User: What is the target, and where does the antibody sit on it?

Advisor: It is a RelE family toxin from a toxin-antitoxin system of the Microgenomates group. The site spans part of a helix, the following loop and nearby strands, mixing hydrophobic side chains with lysines.

User: These are the sequences of the target and the starting antibody Fv.

Target: MKVIYHPEVDKTIRDLSNKENSRVVKVVDFFESSKFLLDQKYLKKIMKGLWELRAGRYRLLFGISGGNAIVTRLFLKKTQKTPDREIKLAIKRLNEYEQ

Starting design: VH: EVQLQESGPSLVKPSQTLSLTCSVTGDSSNIIYWNWIRKFPGNKLEYMGYIYDDGDITYSPSLKSRISITRDTSKNQHYLQLNSVTSEDTATYYCASMGGSGDDARIYWGQGTTLTVSS VL: DIVMTQSHKFMSTSVGHRVSITCKASQDIDQFLAWYQQKPGQSPKLLIYWAYDRYTGVPDRFTGSGSGTDFTLTISNVQSEDLADYFCQQRSGDIRTFGGGTKLEIK

Predicted complex (target, then binder):
């Protein structure tokens, strides 16, 4: 299973500081190697077809398409709850890959 | 490949502190976290706690007041301390880890060490 | 804590037969369920994770099923080396918890 980034997420990753980028990449590497063996420190189910990777305070929302993890949102979490706006946008972007 | 080995005393008296070491050999660079688990004489398994690659620790709520997990990364060792033990702490103690690279996720377990709490 | 219940402490079967081991969670754990096998004198070994996925090197006669609260490990064509304790484990809560285990005996 490979991790694929939506173009806007890929741009966001490139714009992170070196420290922030390294933290995100490390957790993505953990997911690519361990998949759903990861525990809730790094991985949480948001809803059917949507998961969250957790890299410090950063969150990556993804779904599975074509045997790959498609990361459709990357944001800095400011509260305990994942914002509904991020969930809605993640789902909308996933539809671009499911067709 | 990673190998784990538990070590420590096999007998501890009630009210004392149980102390165990997990020694890690092999390539541990991709290890995500390390666990301590125990198996009671009645065949029940219990997660005690885990320490992550970044140093974060999670303890079982039932043990939180008595347990300490620490590590020495220069020695590739992880330590379990359990204070104020009773006969109910008699068990086989395991360390375990998870990690891997590429498509090769791996779960590693030590052989386990049996510790008896008895006067 | 999420309580995992394996209603049968012991089960007995014969080589070539099929056996199913059940596990019930005290709350919805989705698919965050794993099955472990522990043979006499050995450390536990992961068989199934994500309720359905076989761990590396696990024979296809081991299958997992269920979601939410009710889960089953099925062993088809039981072999003599399948003599072991089988534990379910939830990975949904802050702390992982195990079921009480099911000892599989081979006649």
């Amino acid at each position: 299973m490979k991790v694929i980034y939506h173009p806007e997420v890929d741009k966001t990753i490139r714009d992170l500081s070196n420290k922030e980028n390294s933290r995100v990449v490390k957790v993505v590497d953990f997911f690519e190697s361990s998949k759903f063996l990861l525990d809730q420190k790094y991985l949480k189910k948001i809803m059917k077809g949507l998961w969250e990777l957790r890299a410090g305070r950063y969150r990556l929302l993804f779904g599975i398409s074509g045997g790959n993890a498609i990361v459709t949102r990357l944001f800095l979490k400011k509260t305990q709850k994942t914002p509904d706006r991020e969930i809605k946008l993640a789902i909308k972007r996933l539809n671009e890959y499911e067709q | 490949e990673v190998q784990l080995q538990e070590s420590g005393p096999s007998l501890v008296k009630p009210s004392q502190t149980l102390s165990l070491t997990c020694s890690v050999t092999g390539d541990s660079s991709n290890i995500i976290y390390w666990n301590w688990i125990r198996k009671f004489p009645g065949n029940k398994l219990e997660y005690m706690g885990y320490i992550y690659d970044d140093g974060d620790i999670t303890y079982s709520p039932s043990l939180k007041s008595r347990i300490s997990i620490t590590r020495d990364t220069s020695k590739n060792q992880h330590y379990l301390q359990l204070n104020s033990v009773t006969s109910e702490d008699t068990a086989t103690y395991y360390c375990a880890s998870m990690g891997g690279s590429g498509d090769d996720a791996r779960i590693y377990w030590g052989q386990g060490t049996t510790l008896t709490v008895s006067s | 804590d999420i309580v995992m219940t394996q209603s049968h402490k012991f089960m007995s079967t014969s080589v070539g037969h099929r056996v199913s081991i059940t596990c019930k969670a005290s709350q919805d754990i989705d698919q965050f369920l794993a099955w472990y096998q522990q043979k006499p004198g050995q450390s536990p070994k992961l068989l199934i994770y994500w309720a359905y996925d076989r761990y590396t090197g696990v024979p296809d006669r081991f299958t997992g099923s269920g979601s939410g609260t009710d889960f089953t490990l099925t062993i088809s064509n039981v072999q003599s080396e399948d003599l072991a304790d089988y534990f379910c484990q939830q990975r949904s809560g802050d702390i992982r918890t195990f079921g009480g285990g099911t000892k599989l005996e081979i006649k």

How should I read your answers?

Advisor: All structures and binding changes here are computed predictions, not observations. H: and L: mark the antibody's heavy and light chains, target residues have no prefix, and numbering is sequential along each chain. Each mutant is built on and compared with the current lead, the best design so far.

User: L:D30 packs against K45 and forms a salt bridge with it. Is binding worse or better with L:D30T?

Advisor: Far worse, by prediction. The mutant has no reliable pose, but neutral threonine cannot keep the salt bridge, which may explain the loss.

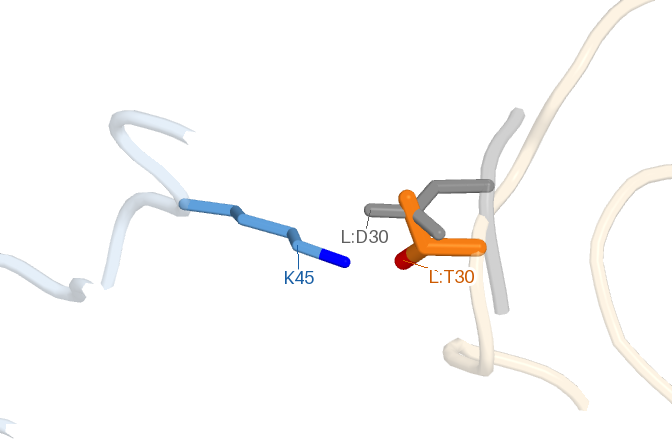
L:D30T beside K45, with the old side chain gray, the new one orange and target residues blue. Only one of the repeated predictions is pictured each time, with dashes for its possible hydrogen bonds; the text counts only contacts that most of the models share.

User: H:D54 forms a salt bridge with K41. Does H:D54W lose or gain affinity?

Advisor: It loses a great deal of predicted affinity. Its placement is uncertain; a bulky, uncharged ring probably suits this basic patch poorly.

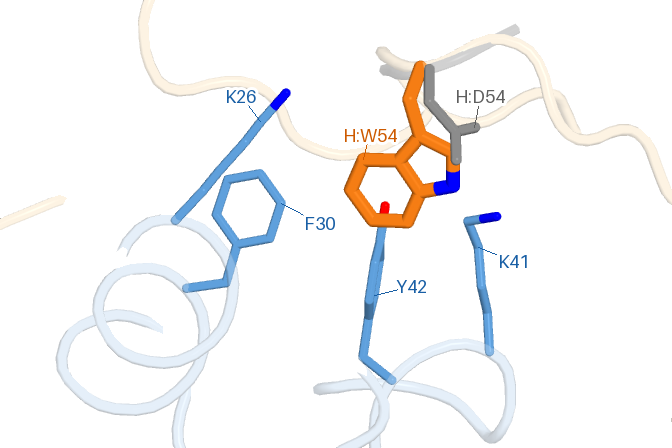
H:D54W laid onto the earlier pose, with K26, F30, K41 and Y42.

User: H:M98 rests on L37 and L38. What's the effect of H:M98Y?

Advisor: Strongly negative in the model, with no dependable structure. A rigid tyrosine may not fit where methionine bends against the leucines.

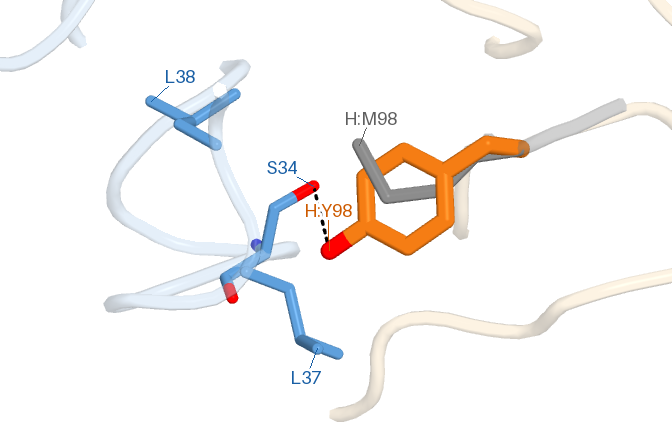
H:M98Y with S34, L37 and L38.

User: H:D56 pairs with K41, and L:D30 with K45. Is binding worse or better with H:D56E+L:D30L?

Advisor: Far worse, as modelled, and the contacts are unresolved. Leucine removes a charge and glutamate lengthens a side chain; either could be responsible.

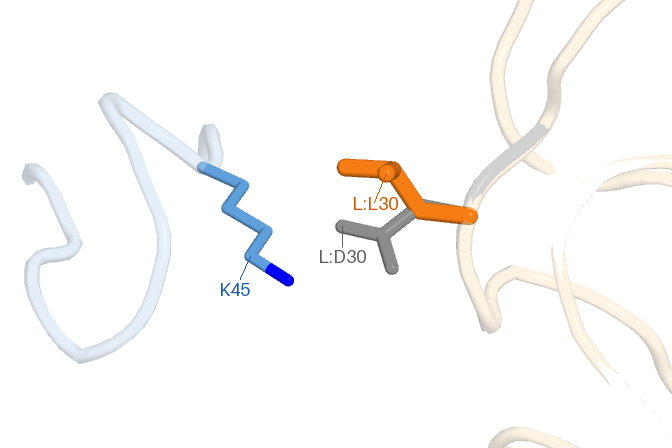
L:D30L laid onto the earlier pose, beside K45.

User: H:G100 grazes S33, while L:D30 pairs with K45. Does H:G100A+L:D30K lose or gain affinity?

Advisor: It is predicted to lose affinity. No trustworthy pose emerges, but every replacement of L:D30 so far accompanies a loss, suggesting that K45 favors an acidic partner.

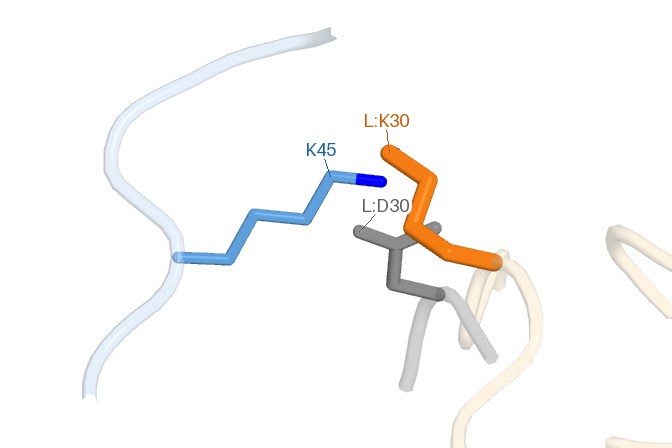
L:D30K beside K45.

User: H:M98 contacts L37 and L38, and L:R96 forms a salt bridge with D39. What's the effect of H:M98K+L:R96S?

Advisor: Negative, by prediction, so the starting design remains the current lead. The geometry is uncertain, but putting a charge against leucines and removing D39's partner could both hurt.

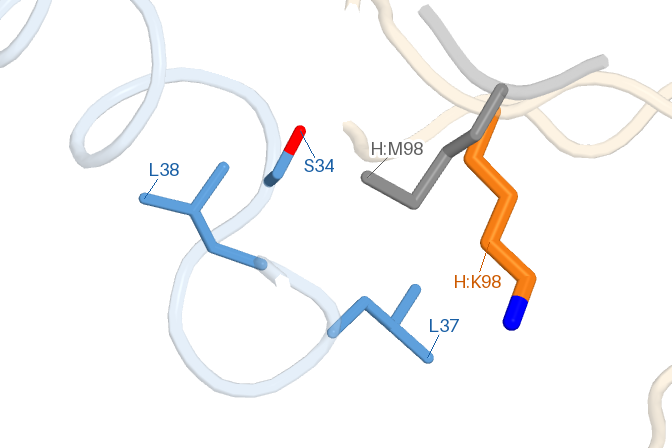
H:M98K with S34, L37 and L38.

User: H:D103, in CDR-H3, only brushes E32 and K35. Is binding worse or better with H:D103S?

Advisor: Better in the model, and this becomes the current lead. H:S103 makes a backbone hydrogen bond with K35, and neighboring H:D104 gains a salt bridge to that lysine. Removing an acid near E32 may let the loop settle closer.

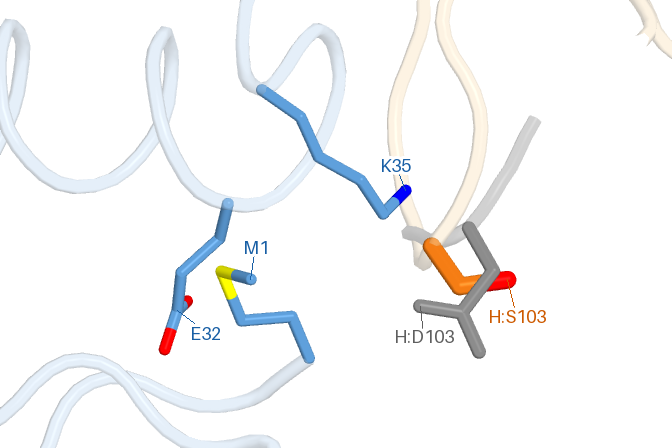
H:D103S with M1, E32 and K35.

User: H:I32, in CDR-H1, nestles against F30, L38 and Y42. Does H:I32L lose or gain affinity?

Advisor: It loses predicted affinity. Leucine keeps F30 and Y42 but misses L38, and H:D53 loses a salt bridge with R23. Isoleucine's branching seems to fit this hydrophobic patch better.

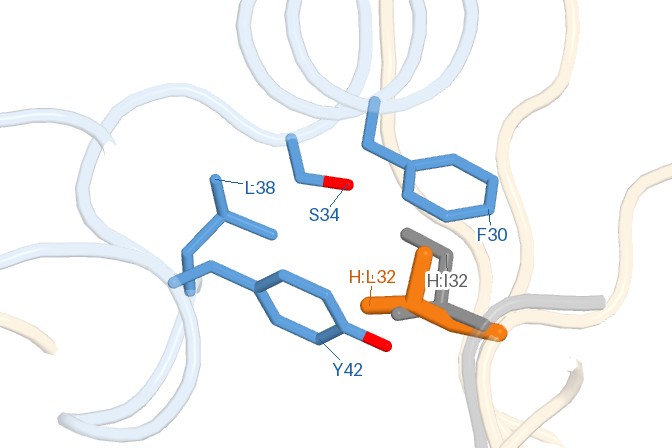
H:I32L with F30, S34, L38 and Y42.

User: Framework residue L:Y49 lies against L37, and L:W50 against F36. What's the effect of L:Y49V+L:W50L?

Advisor: Strongly negative, as computed. Both contacts survive and L:G93 gains a backbone hydrogen bond with Q40, but L:L46 leaves L37, and H:D53 and H:D54 lose their bridges to R23. Smaller side chains may let the antibody shift.

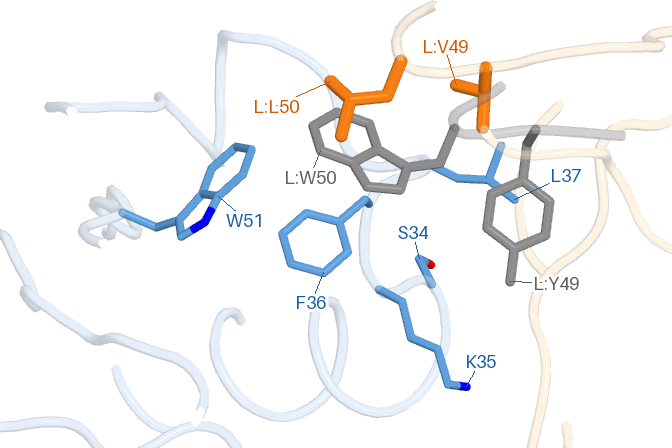
L:Y49V+L:W50L with S34, K35, F36, L37 and W51.

User: H:D104 pairs with K35, while L:F32 has no stable contact in the current lead. Is binding worse or better with H:D104L+L:F32W?

Advisor: Better, by prediction, and both substitutions are carried forward. L:W32 packs against Q40, H:A105 against S33, and L:Y55 replaces L:L46 on L37. H:L104 only skims S33, and the salt bridge and hydrogen bond to K35 disappear. The added packing may outweigh those losses, though neither substitution can be credited alone.

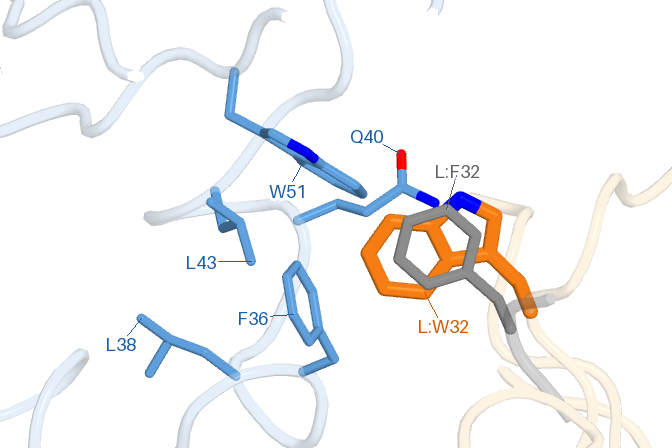
L:F32W with F36, L38, Q40, L43 and W51.

User: H:S103 now hardly reaches E32 and S33. What's the effect of H:S103R?

Advisor: About neutral in the model, so the current lead stays. Arginine merely grazes S33, probably too peripheral for its charge to matter.

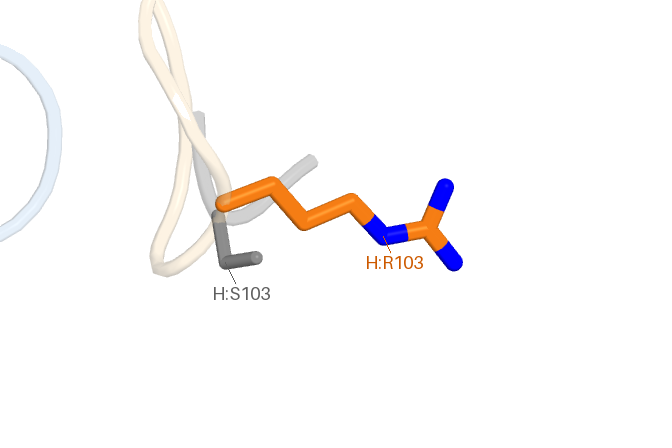
H:S103R, with no target residue close enough to draw.

User: L:W32 rests on Q40. Does L:W32Q lose or gain affinity?

Advisor: It loses much of its predicted affinity. Glutamine finds no lasting contact, suggesting that a flexible polar side chain cannot replace the ring's broad surface.

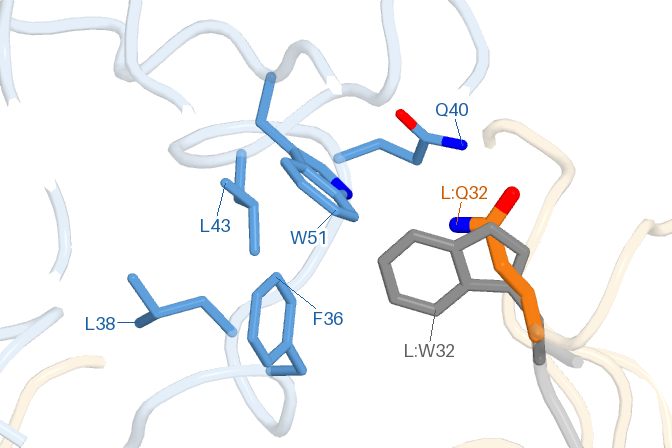
L:W32Q with F36, L38, Q40, L43 and W51.

User: H:I32 contacts F30, L38 and Y42, with a backbone hydrogen bond to Y42, and L:W32 contacts Q40. Is binding worse or better with H:I32L+L:W32Y?

Advisor: Far worse, as modelled. Leucine loses L38 and the hydrogen bond, while tyrosine lies against K45 instead of Q40. Packing elsewhere on F30, S33 and L37 also goes. H:I32L is unfavorable alone in an earlier lead, and tyrosine may add to the cost.

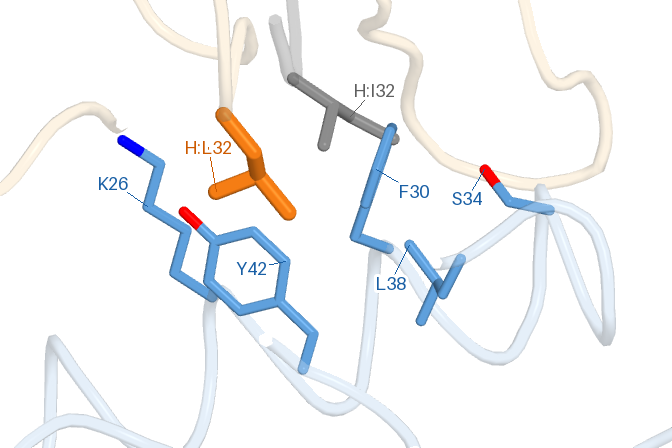
H:I32L with K26, F30, S34, L38 and Y42.

User: H:M98 sits on L37 and L38, and L:R91, in CDR-L3, hydrogen-bonds to L37's backbone. What's the effect of H:M98L+L:R91Y?

Advisor: Positive, by prediction, and both join the current lead. L:Y91 hydrogen-bonds to F36's backbone and packs against L37 and D39, while H:L98 keeps only L37. Backbone hydrogen bonds form from H:G102 to S33 and H:S103 to K35, and L:W32 reaches L43, although H:A105 and L:Y55 stop packing on S33 and L37, respectively. Tyrosine plausibly helps by combining a hydrogen bond with ring packing, but its share is not isolated.

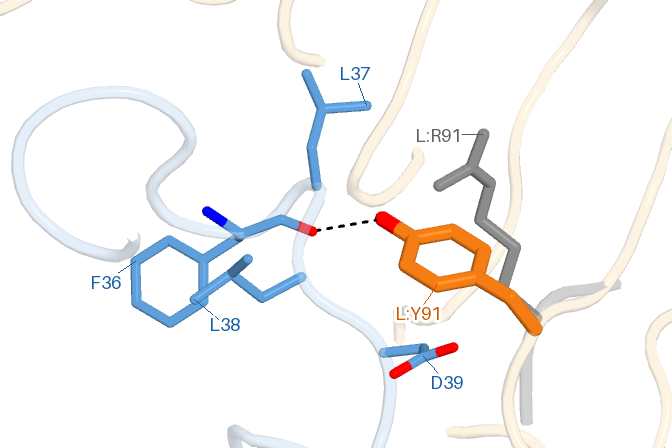
L:R91Y with F36, L37, L38 and D39.

User: H:S103 has that bond to K35, and L:W32 covers D39, Q40 and L43. Does H:S103E+L:W32V lose or gain affinity?

Advisor: Neither; predicted affinity is about the same, and the current lead stays. Glutamate only brushes M1, K2, E32, S33 and K35, and valine has no steady partner. L:D30 gains packing on K45, while L:W50 leaves W51 and L:S92 loses its backbone hydrogen bond with Q40. These contacts don't explain why losing tryptophan is tolerated here.

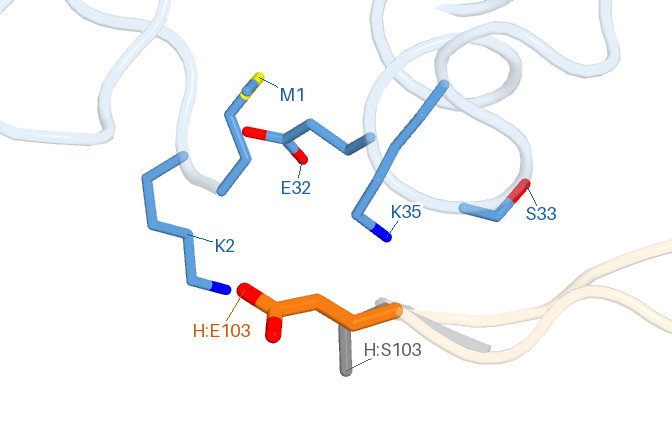
H:S103E with M1, K2, E32, S33 and K35.

User: H:I32 meets F30, L38 and Y42, and L:R96 pairs with D39. Is binding worse or better with H:I32M+L:R96I?

Advisor: Worse in the model. Methionine trades L38 for K26 and V27, and L:I96 makes no stable contact. H:Y33 and H:L98 replace H:D53 on F30, while H:S103 loses its bond to K35 and L:W32 leaves Q40. The missing D39 bridge and L38 contact are both plausible causes.

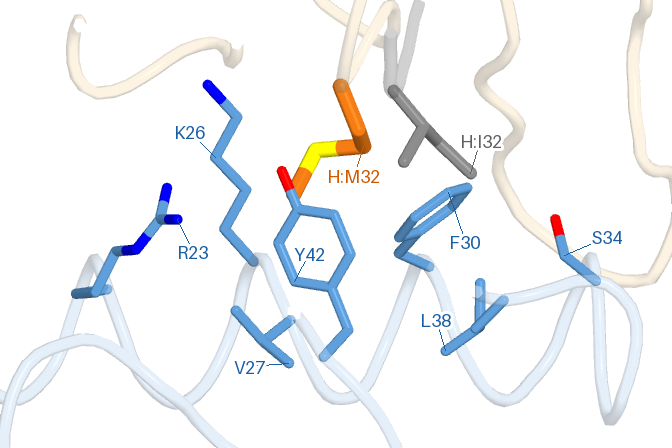
H:I32M with R23, K26, V27, F30, S34, L38 and Y42.

User: H:D56 forms a salt bridge with K41, and L:Y49 lies against F36 and L37. What's the effect of H:D56N+L:Y49N?

Advisor: Negative, as computed. H:N56 scarcely reaches K41. L:N49 keeps L37 and hydrogen-bonds to F36's backbone, and L:W32 gains W51, but H:G102 and H:S103 lose their backbone bonds. The gains probably cannot repay the lost charge and aromatic surface.

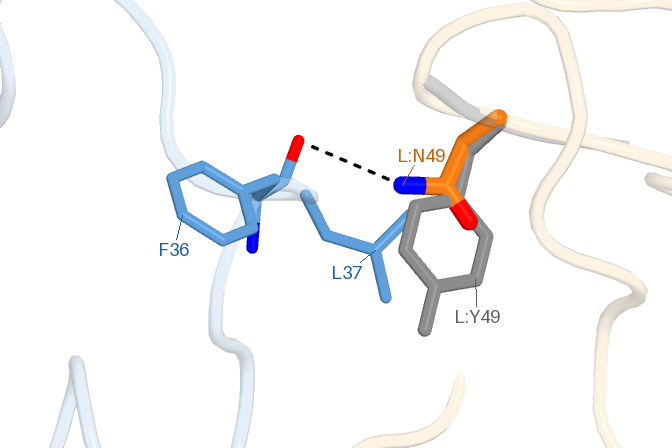
L:Y49N with F36 and L37.

User: Which design is best overall?

Advisor: The one carrying H:M98L+H:D103S+H:D104L+L:F32W+L:R91Y. It is predicted to bind far better than the start, with a confidently modelled interface.

Final design: VH: EVQLQESGPSLVKPSQTLSLTCSVTGDSSNIIYWNWIRKFPGNKLEYMGYIYDDGDITYSPSLKSRISITRDTSKNQHYLQLNSVTSEDTATYYCASLGGSGSLARIYWGQGTTLTVSS VL: DIVMTQSHKFMSTSVGHRVSITCKASQDIDQWLAWYQQKPGQSPKLLIYWAYDRYTGVPDRFTGSGSGTDFTLTISNVQSEDLADYFCQQYSGDIRTFGGGTKLEIK

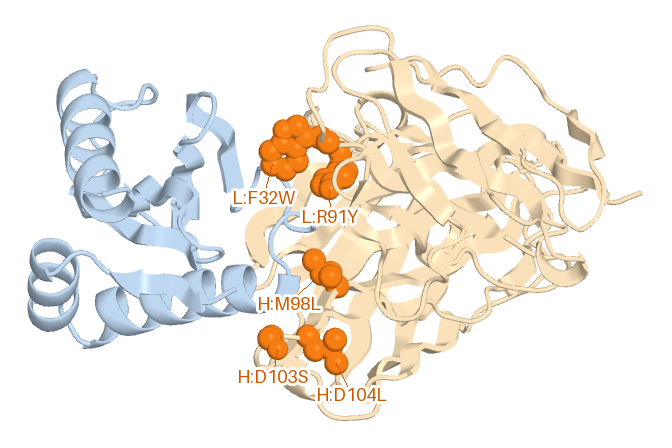
The final complex, with the target pale blue, the antibody pale orange and side chains that differ from the start as orange spheres.

User: What does this target want from a binder?

Advisor: The predictions favor hydrophobic packing surrounded by matched charges. Isoleucine at H:32 fits F30, L38 and Y42, and an aliphatic residue at H:98 meets L37. Aromatics at L:49, L:50 and L:91 together cover F36, L37 and W51. Tryptophan at L:32 reaches Q40 and L43, although valine is tolerated alongside H:S103E.

Around that core, they favor aspartates at H:53, H:54 and H:56 facing R23, K26 and K41, aspartate at L:30 facing K45, and arginine at L:96 facing D39. CDR-H3 holds S33 and K35 through backbone hydrogen bonds, and H:103 accepts varied side chains.

The predictions disfavor removing those surrounding salt bridges, shrinking L:Y49 and L:W50, reshaping H:I32, glutamine at L:32, and tyrosine or lysine at H:98. Several of these lessons rest on paired substitutions, so the individual preferences are less certain.